# A minibinder for RimP, step by step

The target was ribosome maturation factor RimP from Prosthecochloris aestuarii.

Target sequence: MVEDRLISGIEACVASFSREVSTGKESEIFLVDLAVKAAGRSVKIEVLVDSEQGIVISQCAALSRRIRDMIESDDELQEVYGEVFELMVSSPGLGGPIRHVRQYIRHTGRLLSVRYRDDAGSVHDVTGRLIEVDLAEGHEPFLVLEPVRSGRKKNGSLPPSRLKMMLDRIDKAVVQVEF

Starting binder: MLPVYFRRYRDLDGNLRDLEIRNDEEDESYYIVEIFDSDDNLVKKGRVAADFMDEDGDLDLEAILKPFLSDEEIEHILEQ

Predicted structure:
């Protein structure tokens, strides 16, 4: 389908642009979200990208041009999309929801609000400082939070210091903006 | 969020135009608006306050373009 061709082409643009501009893993650009929507008689294309170190606007602008050039150079895409379309290329701001596991990397040391499920399926909410992110292959990826608030219990129990969470049990993680 | 927005449209005379909106790199409280002809020549450039987002977080194109284009031109773009 032509839309599938468009999506695959954009994915390839992101991958090839990343290879051209990256100076290491932390600067690799990855696709966070891609949406293709009808907008009246035209199409609206929304591309959300990020990197472990963060992205600057000149990178978004260059990627936008690469995607436009790809659409213009592909006869099937040009026939369907080449006359009228909208394209938005952006990156996440300082705070907000994490949508890609590699986004955790640049938020190490930041305050997160996390909703997760324990082994029994119960849902918990915790706010804590992101101490460690481990995405290495060979084991289940995880993060470690240091809860920010625990008030000392009156029974003399040790204060909680760290909470290890497997990423596949996290339902939502939101980066908090600190002033 | 540092959006780079692009839109290809036909103007009132039927000519293809490329519109690009992005944050001013020197001051993120502003957008830079550029319009190009089909040969990539810059035909119009402007700068507006970057507080023209609608309630869904999308750019308010009508508000952003109002300093640069007539109401008729803007409506023509939005109808596409």
């Amino acid at each position: 389908m032509v839309e599938d061709r468009l999506i695959s082409g954009i994915e390839a643009c992101v991958a090839s642009f990343s290879r051209e501009v990256s100076t290491g893993k932390e600067s690799e650009i990855f696709l966070v979200d891609l949406a293709v929507k009808a907008a009246g008689r035209s199409v609206k294309i929304e591309v959300l990208v990020d990197s472990e170190q963060g992205i600057v606007i000149s990178q978004c602008a260059a990627l936008s041009r690469r995607i436009r050039d790809m659409i213009e150079s592909d006869d099937e895409l040009q026939e369907v999309y080449g006359e009228v379309f909208e394209l938005m290329v952006s990156s996440p701001g300082l705070g907000g929801p994490i949508r890609h596991v590699r986004q955790y990397i640049r938020h190490t040391g930041r305050l997160l609000s996390v909703r997760y499920r324990d082994d029994a399926g119960s849902v918990h909410d915790v706010t804590g400082r992101l101490i460690e992110v481990d995405l290495a292959e060979g084991h289940e990826p995880f993060l470690v939070l240091e809860p920010v608030r625990s008030g000392r219990k009156k029974n003399g129990s040790l204060p909680p210091s760290r909470l290890k969470m497997m990423l596949d049990r996290i339902d939502k993680a939101v980066v908090q903006v600190e002033f | 969020m540092l959006p780079v927005y692009f839109r290809r449209y036909r103007d009132l005379d039927g000519n293809l135009r490329d519109l690009e909106i992005r944050n001013d790199e020197e001051d993120e409280s502003y957008y830079i608006v550029e319009i190009f002809d089909s040969d990539d020549n810059l035909v119009k450039k402007g700068r507006v306050a970057a507080d023209f987002m609608d309630e869904d977080g999308d750019l308010d194109l009508e508000a952003i373009l109002k300093p640069f284009l007539s109401d008729e031109e803007i409506e023509h773009i939005l109808e596409q």

All structures and binding effects here were predicted by a model, so experiments might show something different.

## The second helix and first strand

The first step, Glu79→Ala in the binder's second helix, left predicted binding about the same. Neither side chain made steady contact with RimP, which probably explains why removing the charge mattered so little. The starting design remained the current lead.

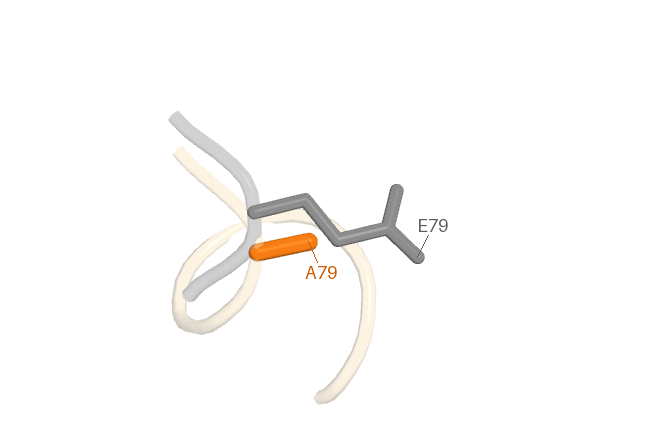
Glu79→Ala, with the old side chain gray and the new one orange; target residues, blue in close-ups, are too distant to appear here. Throughout, dashed lines are the polar contacts of just the one model drawn; only those that persist from model to model count as bonds in the text.

Phe6→Tyr, in the binder's first strand, also performed on a par with the current lead in silico and was not kept. Both rings lay against target Arg68, Phe85 and Leu87, with a backbone hydrogen bond to Leu87. The site seemed to accept the added hydroxyl without rewarding it.

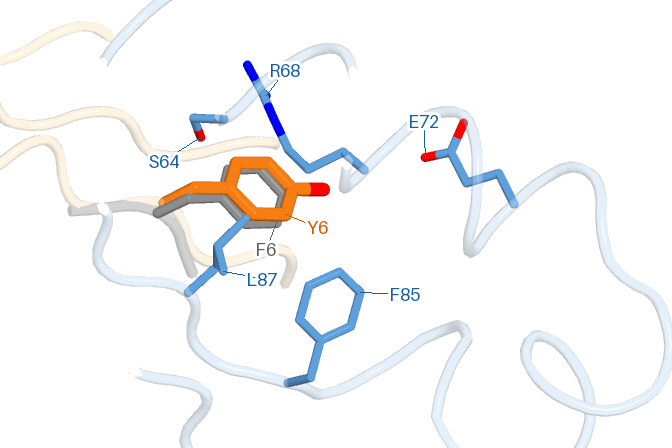
Phe6→Tyr beside target Arg68, Phe85 and Leu87.

Val4→Leu, on the same strand, gave a poorer predicted binder and was dropped. Valine had nestled against Ile57, Cys60 and Ala61 on a target helix while its backbone paired with target Val89. The mutant could not be placed reliably, so a misfit of leucine's larger side chain was only a possibility.

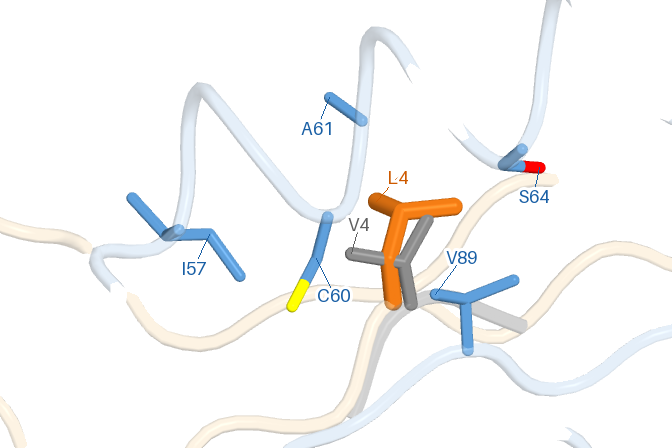
Val4→Leu with target Ile57, Cys60, Ala61 and Val89.

Pro3→Tyr, Val4→Met and Arg8→Lys together outperformed the start by a wide margin in silico, and this design became the current lead. Tyr3 kept proline's contact with target Met88 and also reached target Ser90. Met4 gave up target Ile57, while Lys8 lost the salt bridge to target Glu72 and touched only target Glu83. Tyrosine offers a broad surface and suits a strand better than proline, making it a plausible contributor, but no mutation was isolated.

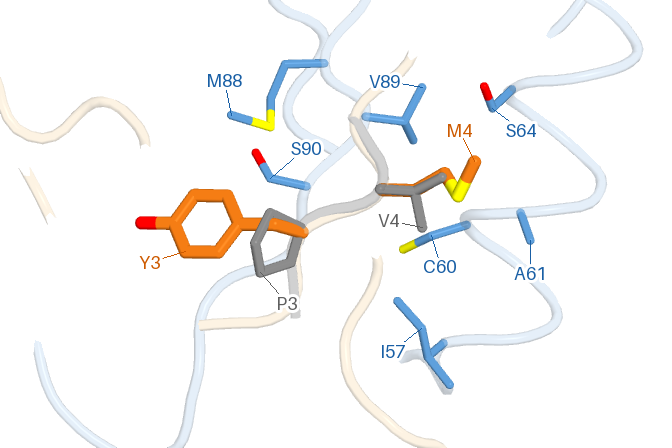
Val4→Met and Pro3→Tyr with target Cys60, Ala61, Met88 and Ser90.

## Along the target's helical surface

The next step combined Leu2→Thr, Lys8→Arg and Glu25→Tyr; it underperformed the current lead in silico and was set aside. Near the start of the first strand, Thr2 traded leucine's contact with target Val56 for target Cys60. Arg8 regained its bridge to target Glu72, and Tyr25, in a binder loop, touched target Ser58 as well as Ile57. Losing leucine's hydrophobic bulk may have outweighed those gains.

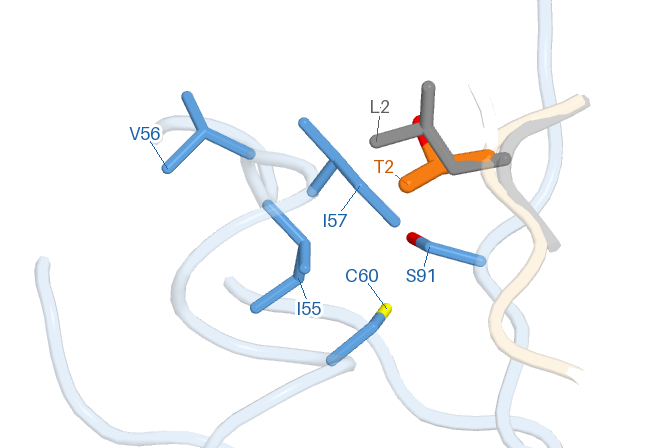
Leu2→Thr near target Val56, Ile57, Cys60 and Ser91.

Met4→Leu alone produced a poorer predicted binder, so methionine stayed. Both residues touched target Cys60 and Ala61 and paired with target Val89, so their own contacts did not explain the decline. Nearby, however, binder Tyr3 lost target Ser90 and binder Asn23 lost target Ile57. Leucine had now fallen short of both valine and methionine, suggesting a problem of shape more than size.

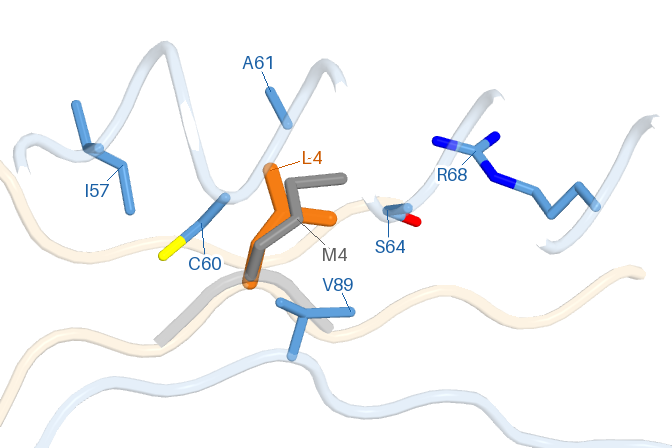
Met4→Leu with target Ile57, Cys60, Ala61 and Val89.

With Phe6→Thr, the design underperformed in silico and was discarded. Threonine hydrogen-bonded to target Arg68 and kept the backbone pairing, but lost the ring's packing against target Phe85 and Leu87. Salt bridges from binder Arg10 to target Glu83 and from binder Glu20 to target Arg68 also disappeared. A new polar bond apparently could not replace an aromatic ring's hydrophobic surface.

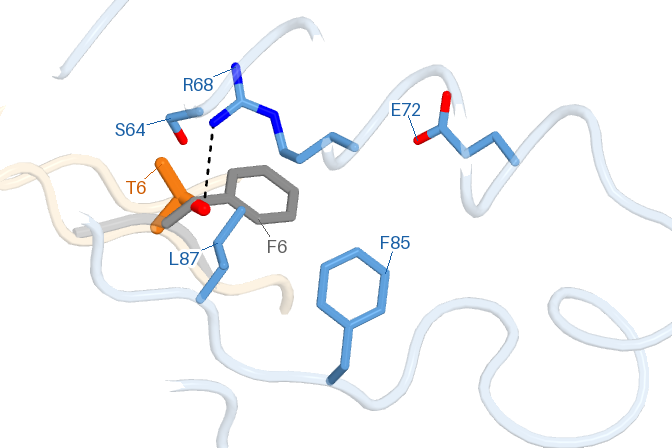
Phe6→Thr among target Arg68, Phe85 and Leu87.

## The N-terminus and the paired strands

Met1→Glu made no appreciable difference to predicted binding, and the current lead stood. Methionine had touched target Leu48, Ser91 and Pro92, whereas glutamate kept only the proline contact. Packing by this terminal loop residue seemed to be worth little.

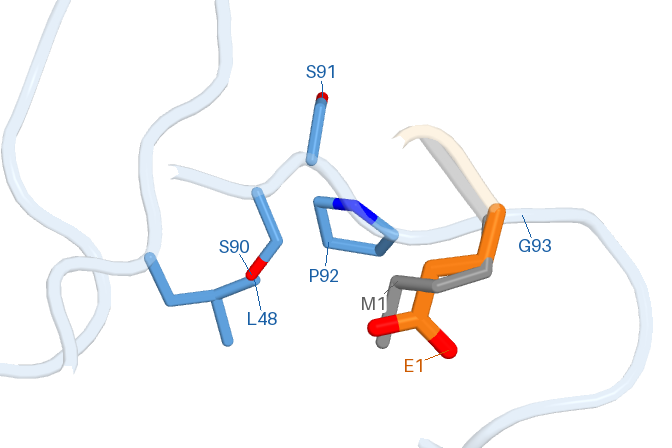
Met1→Glu near target Leu48, Ser91 and Pro92.

Tyr5→Asn, midway along the first strand, roughly matched the current lead in silico and was not adopted. Asparagine still touched target Met88 but lost tyrosine's hydrogen bond and packing with target Glu86. Unlike its neighbor at binder position 6, this ring appeared dispensable despite its contacts.

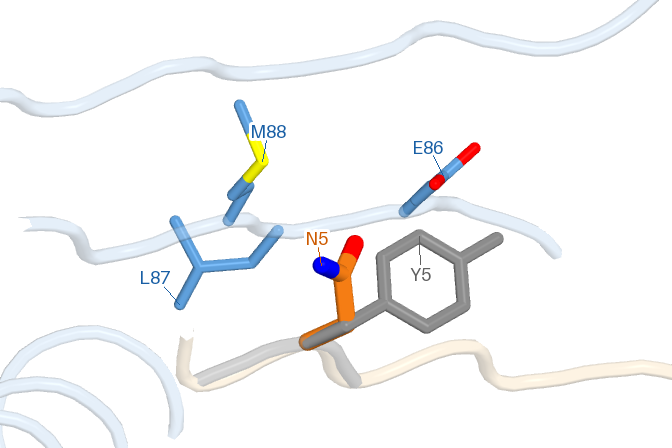
Tyr5→Asn beside target Glu86, Leu87 and Met88.

A step joining Met1→Leu, Tyr3→Leu and Asn23→Ala yielded a poorer predicted binder and went no further. Leu1 shifted onto target Ser90, while Leu3 lost that serine and kept target Met88. In the binder's second strand, Ala23 only grazed target Ile57, where asparagine had rested. Reduced coverage at either position 3 or 23 could have been responsible.

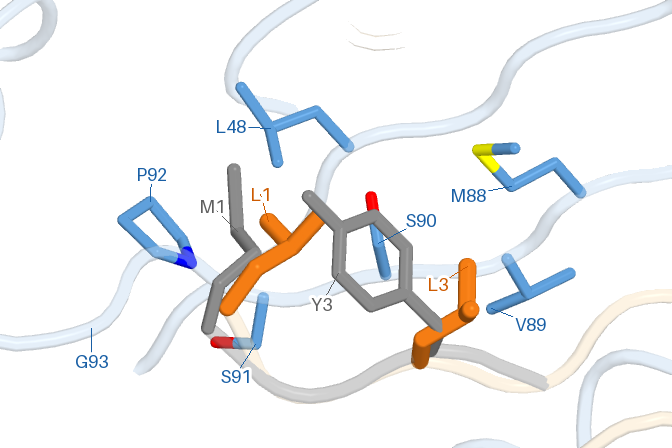
Met1→Leu and Tyr3→Leu with target Leu48, Met88, Ser90 and Pro92.

Met4→Val, Phe6→Tyr and Leu16→Val came out about level with the current lead in silico, so none was retained. Val4 added contacts with target Ile57 and Ser64, while Tyr6 lost side-chain packing against target Leu87. On the second strand, Leu16 had merely brushed target Glu83, and valine made no steady contact. Gains and losses may have cancelled, or all may have been small.

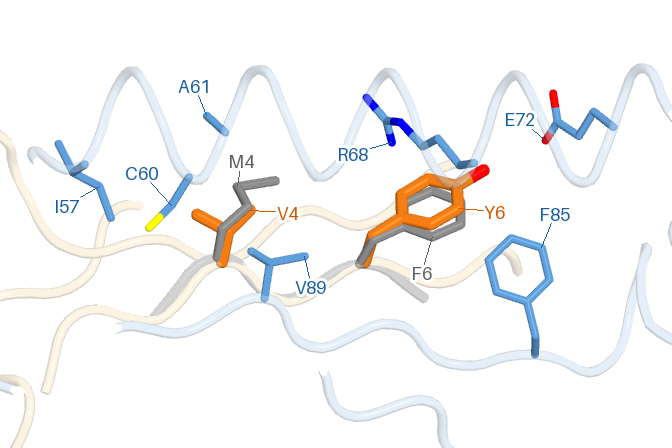
Met4→Val and Phe6→Tyr with target Ile57, Ala61, Arg68 and Phe85.

Combining Met1→Glu, Tyr3→Pro and Phe6→Tyr made a far poorer predicted binder, leaving the current lead in place. Tyr6 preserved the ring's contacts, but Glu1 only skimmed the target and Pro3 lost target Ser90. Between those two, binder Leu2 lost target Ile57 and its backbone hydrogen bond to target Ser91. The mutations at positions 1 and 6 had each been neutral alone, so suspicion fell on proline, whose constrained backbone may have disturbed the strand pairing. A combined effect remained possible.

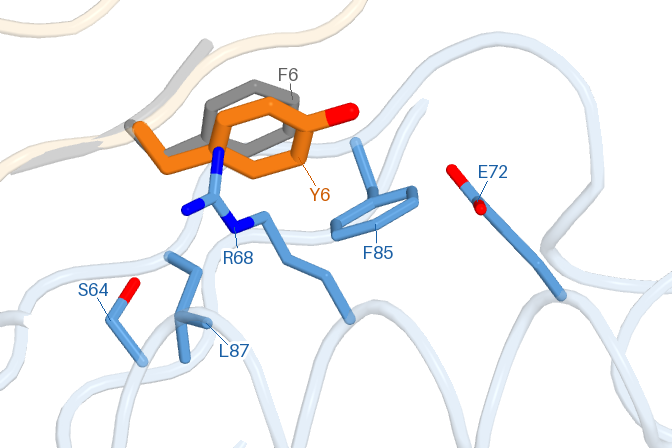
Phe6→Tyr with target Ser64, Arg68, Glu72, Phe85 and Leu87.

The design carrying Tyr5→Arg, Asn23→Ile and Asp58→Glu underperformed heavily in silico and was rejected. Previously, Tyr5 had touched target Glu86 and Met88, Asn23 had touched target Ile57, and binder loop residue Asp58 had bridged to target Lys44 while lying near the like-charged target Glu46. The model found no dependable arrangement for the new complex, so contacts could not identify the cause.

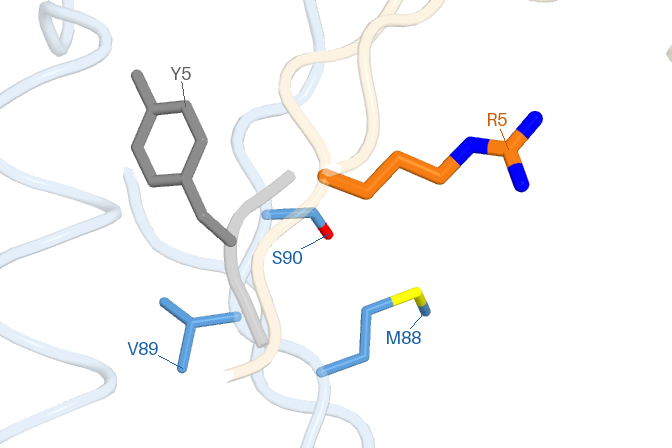
Tyr5→Arg near target Met88, Val89 and Ser90, with the old binder laid onto the new pose.

## The two faces of the first strand

Met4→Val, Arg7→Lys and Lys8→Arg slightly outperformed the current lead in silico, and all three were carried forward. Val4 recovered target Ile57, and Arg8 exchanged contact with target Glu83 for a salt bridge to target Glu72. On the strand's opposite face, Lys7 preserved arginine's bridge to target Glu86. Either recovered contact might have supplied the small gain, although binder Phe6 lost its packing against target Leu87.

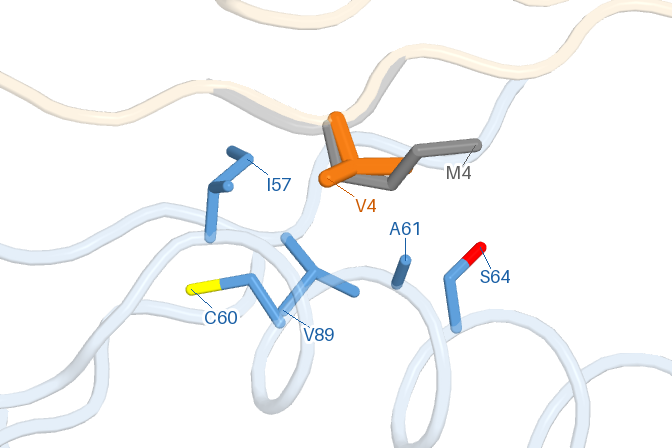
Met4→Val beside target Ile57, Cys60, Ala61 and Val89.

Tyr3→Phe was a better predicted binder and took over as the current lead. Both rings lay on target Met88 and Ser90. Elsewhere, binder Phe6 regained target Leu87, and binder Met1 moved from target Ser91 and Pro92 to Ser90. Since only a hydroxyl was removed, this step isolated its effect. Tyrosine had shown no hydrogen bond to the target, so a wholly nonpolar ring may have better suited the surface beside the target's methionine.

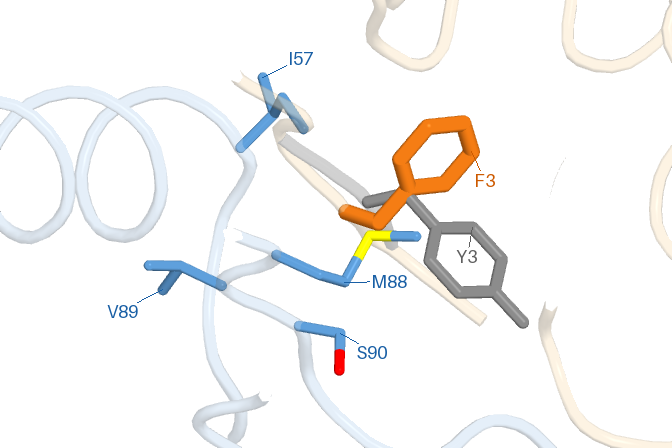
Tyr3→Phe with target Ile57, Met88, Val89 and Ser90.

## The edges of the interface

After Met1→Leu, Arg8→Lys and Glu20→Val, predicted binding was essentially unchanged, as was the current lead. Leu1 added target Pro92. Lys8 kept the bridge to target Glu72, touched target Glu83 and paired its backbone with target Phe85. On the second strand, Val20 lost glutamate's salt bridge to target Arg68. That bridge was perhaps a minor contributor, or the new contacts compensated for it.

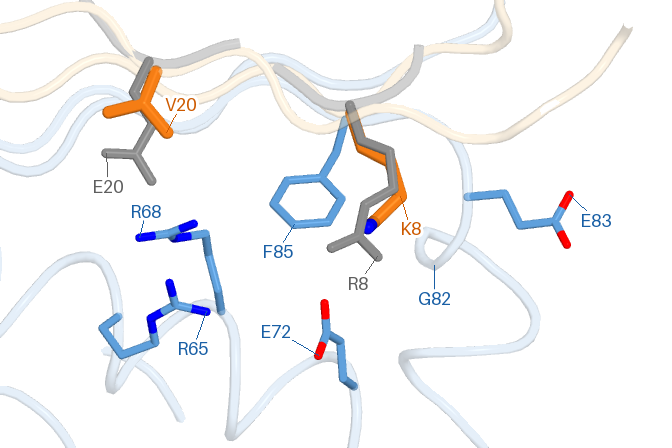
Arg8→Lys and Glu20→Val near target Arg68, Glu72, Glu83 and Phe85.

Leu2→Ser, Asn23→Leu and Met53→Ile underperformed in silico and were not kept. Ser2 retained leucine's partners and added hydrogen bonds, including one to the backbone of target Ile55. However, Leu23 scarcely reached target Ile57, and binder Val4 lost it too. In a binder loop, Ile53 gave up a faint contact with target Met88. Thinner hydrophobic packing around target Ile57 was a plausible cause, though the mutations could not be separated.

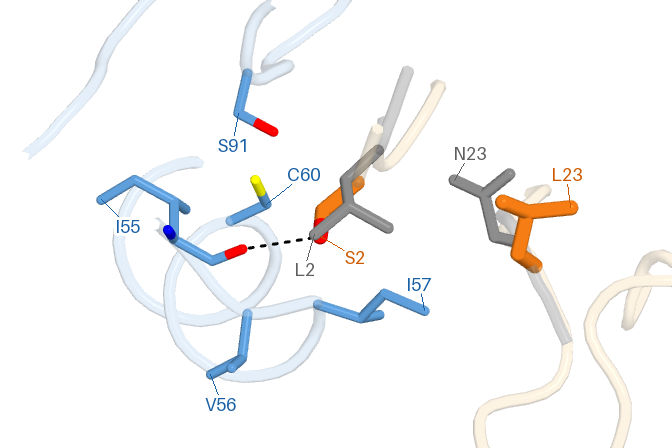
Leu2→Ser and Asn23→Leu with target Ile55, Val56, Ile57 and Ser91.

Met1→Val, Leu2→His and Glu79→Trp gave a poorer predicted binder, and the current lead held. His2 hydrogen-bonded to the backbone of target Ile55 but lost target Val56, while binder Val4 again lost target Ile57. Val1 loosened the contact with target Ser90, and Trp79, like glutamate before it, hardly touched target Arg41. Since positions 1 and 79 had tolerated other mutations, replacing Leu2 was the likeliest cause, though an unproven one.

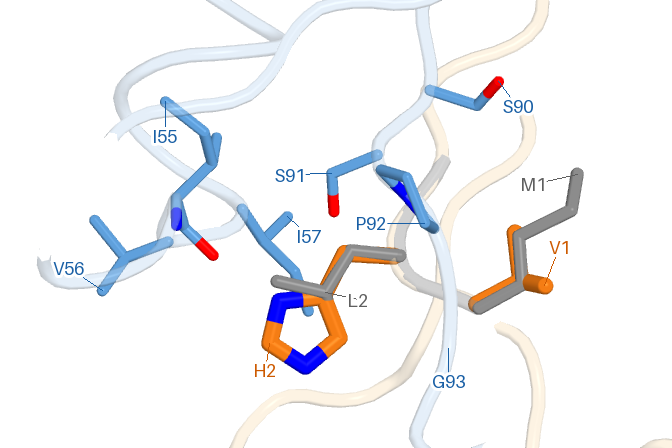
Leu2→His and Met1→Val near target Ile55, Val56, Ile57 and Ser90.

## What RimP wants from a binder

The best design overall emerged from the Tyr3→Phe step and was a far better predicted binder than the start, with a confidently modelled interface. Because positions 4 and 8 had reverted, its only net mutations were Pro3→Phe and Arg7→Lys.

Final binder: MLFVYFKRYRDLDGNLRDLEIRNDEEDESYYIVEIFDSDDNLVKKGRVAADFMDEDGDLDLEAILKPFLSDEEIEHILEQ

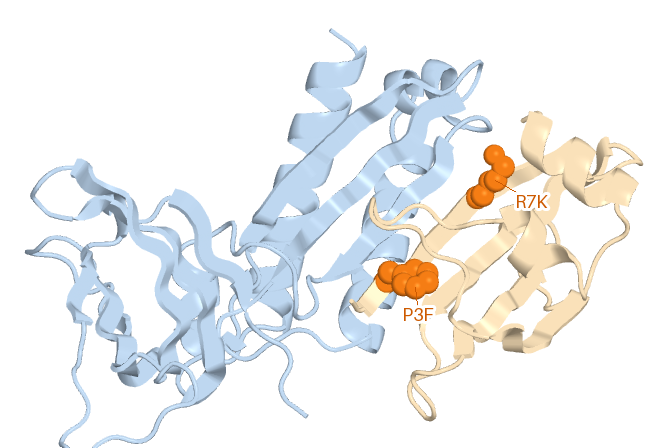
The whole final complex, with the target pale blue, the binder pale orange and side chains differing from the start as orange spheres.

The predictions favored a first strand that paired its backbone at binder positions 2, 4 and 6 with target Ser91, Val89 and Leu87, and carried hydrophobic side chains on both faces. Phenylalanine was preferred at position 3, over target Met88 and Ser90. Position 4 suited valine or methionine against target Cys60 and Ala61, and position 6 suited phenylalanine or tyrosine against target Arg68 and Phe85. Leucine appeared best at position 2, beside target Val56 and Ile57, although its polar replacements always came with other mutations.

Around this core, either lysine or arginine served at binder positions 7 and 8, near target Glu86 and Glu72; uncharged residues were never tried there. Positions 1, 5 and 79 each tolerated a single mutation. Binder Asn23 seemed worth keeping, since every combination that replaced it underperformed in silico.

The predictions argued against leucine at position 4, threonine at position 6 and, less directly, proline at position 3. Designs that gained a hydrogen bond by giving up a hydrophobic side chain at position 2 or 6 were consistently poorer predicted binders.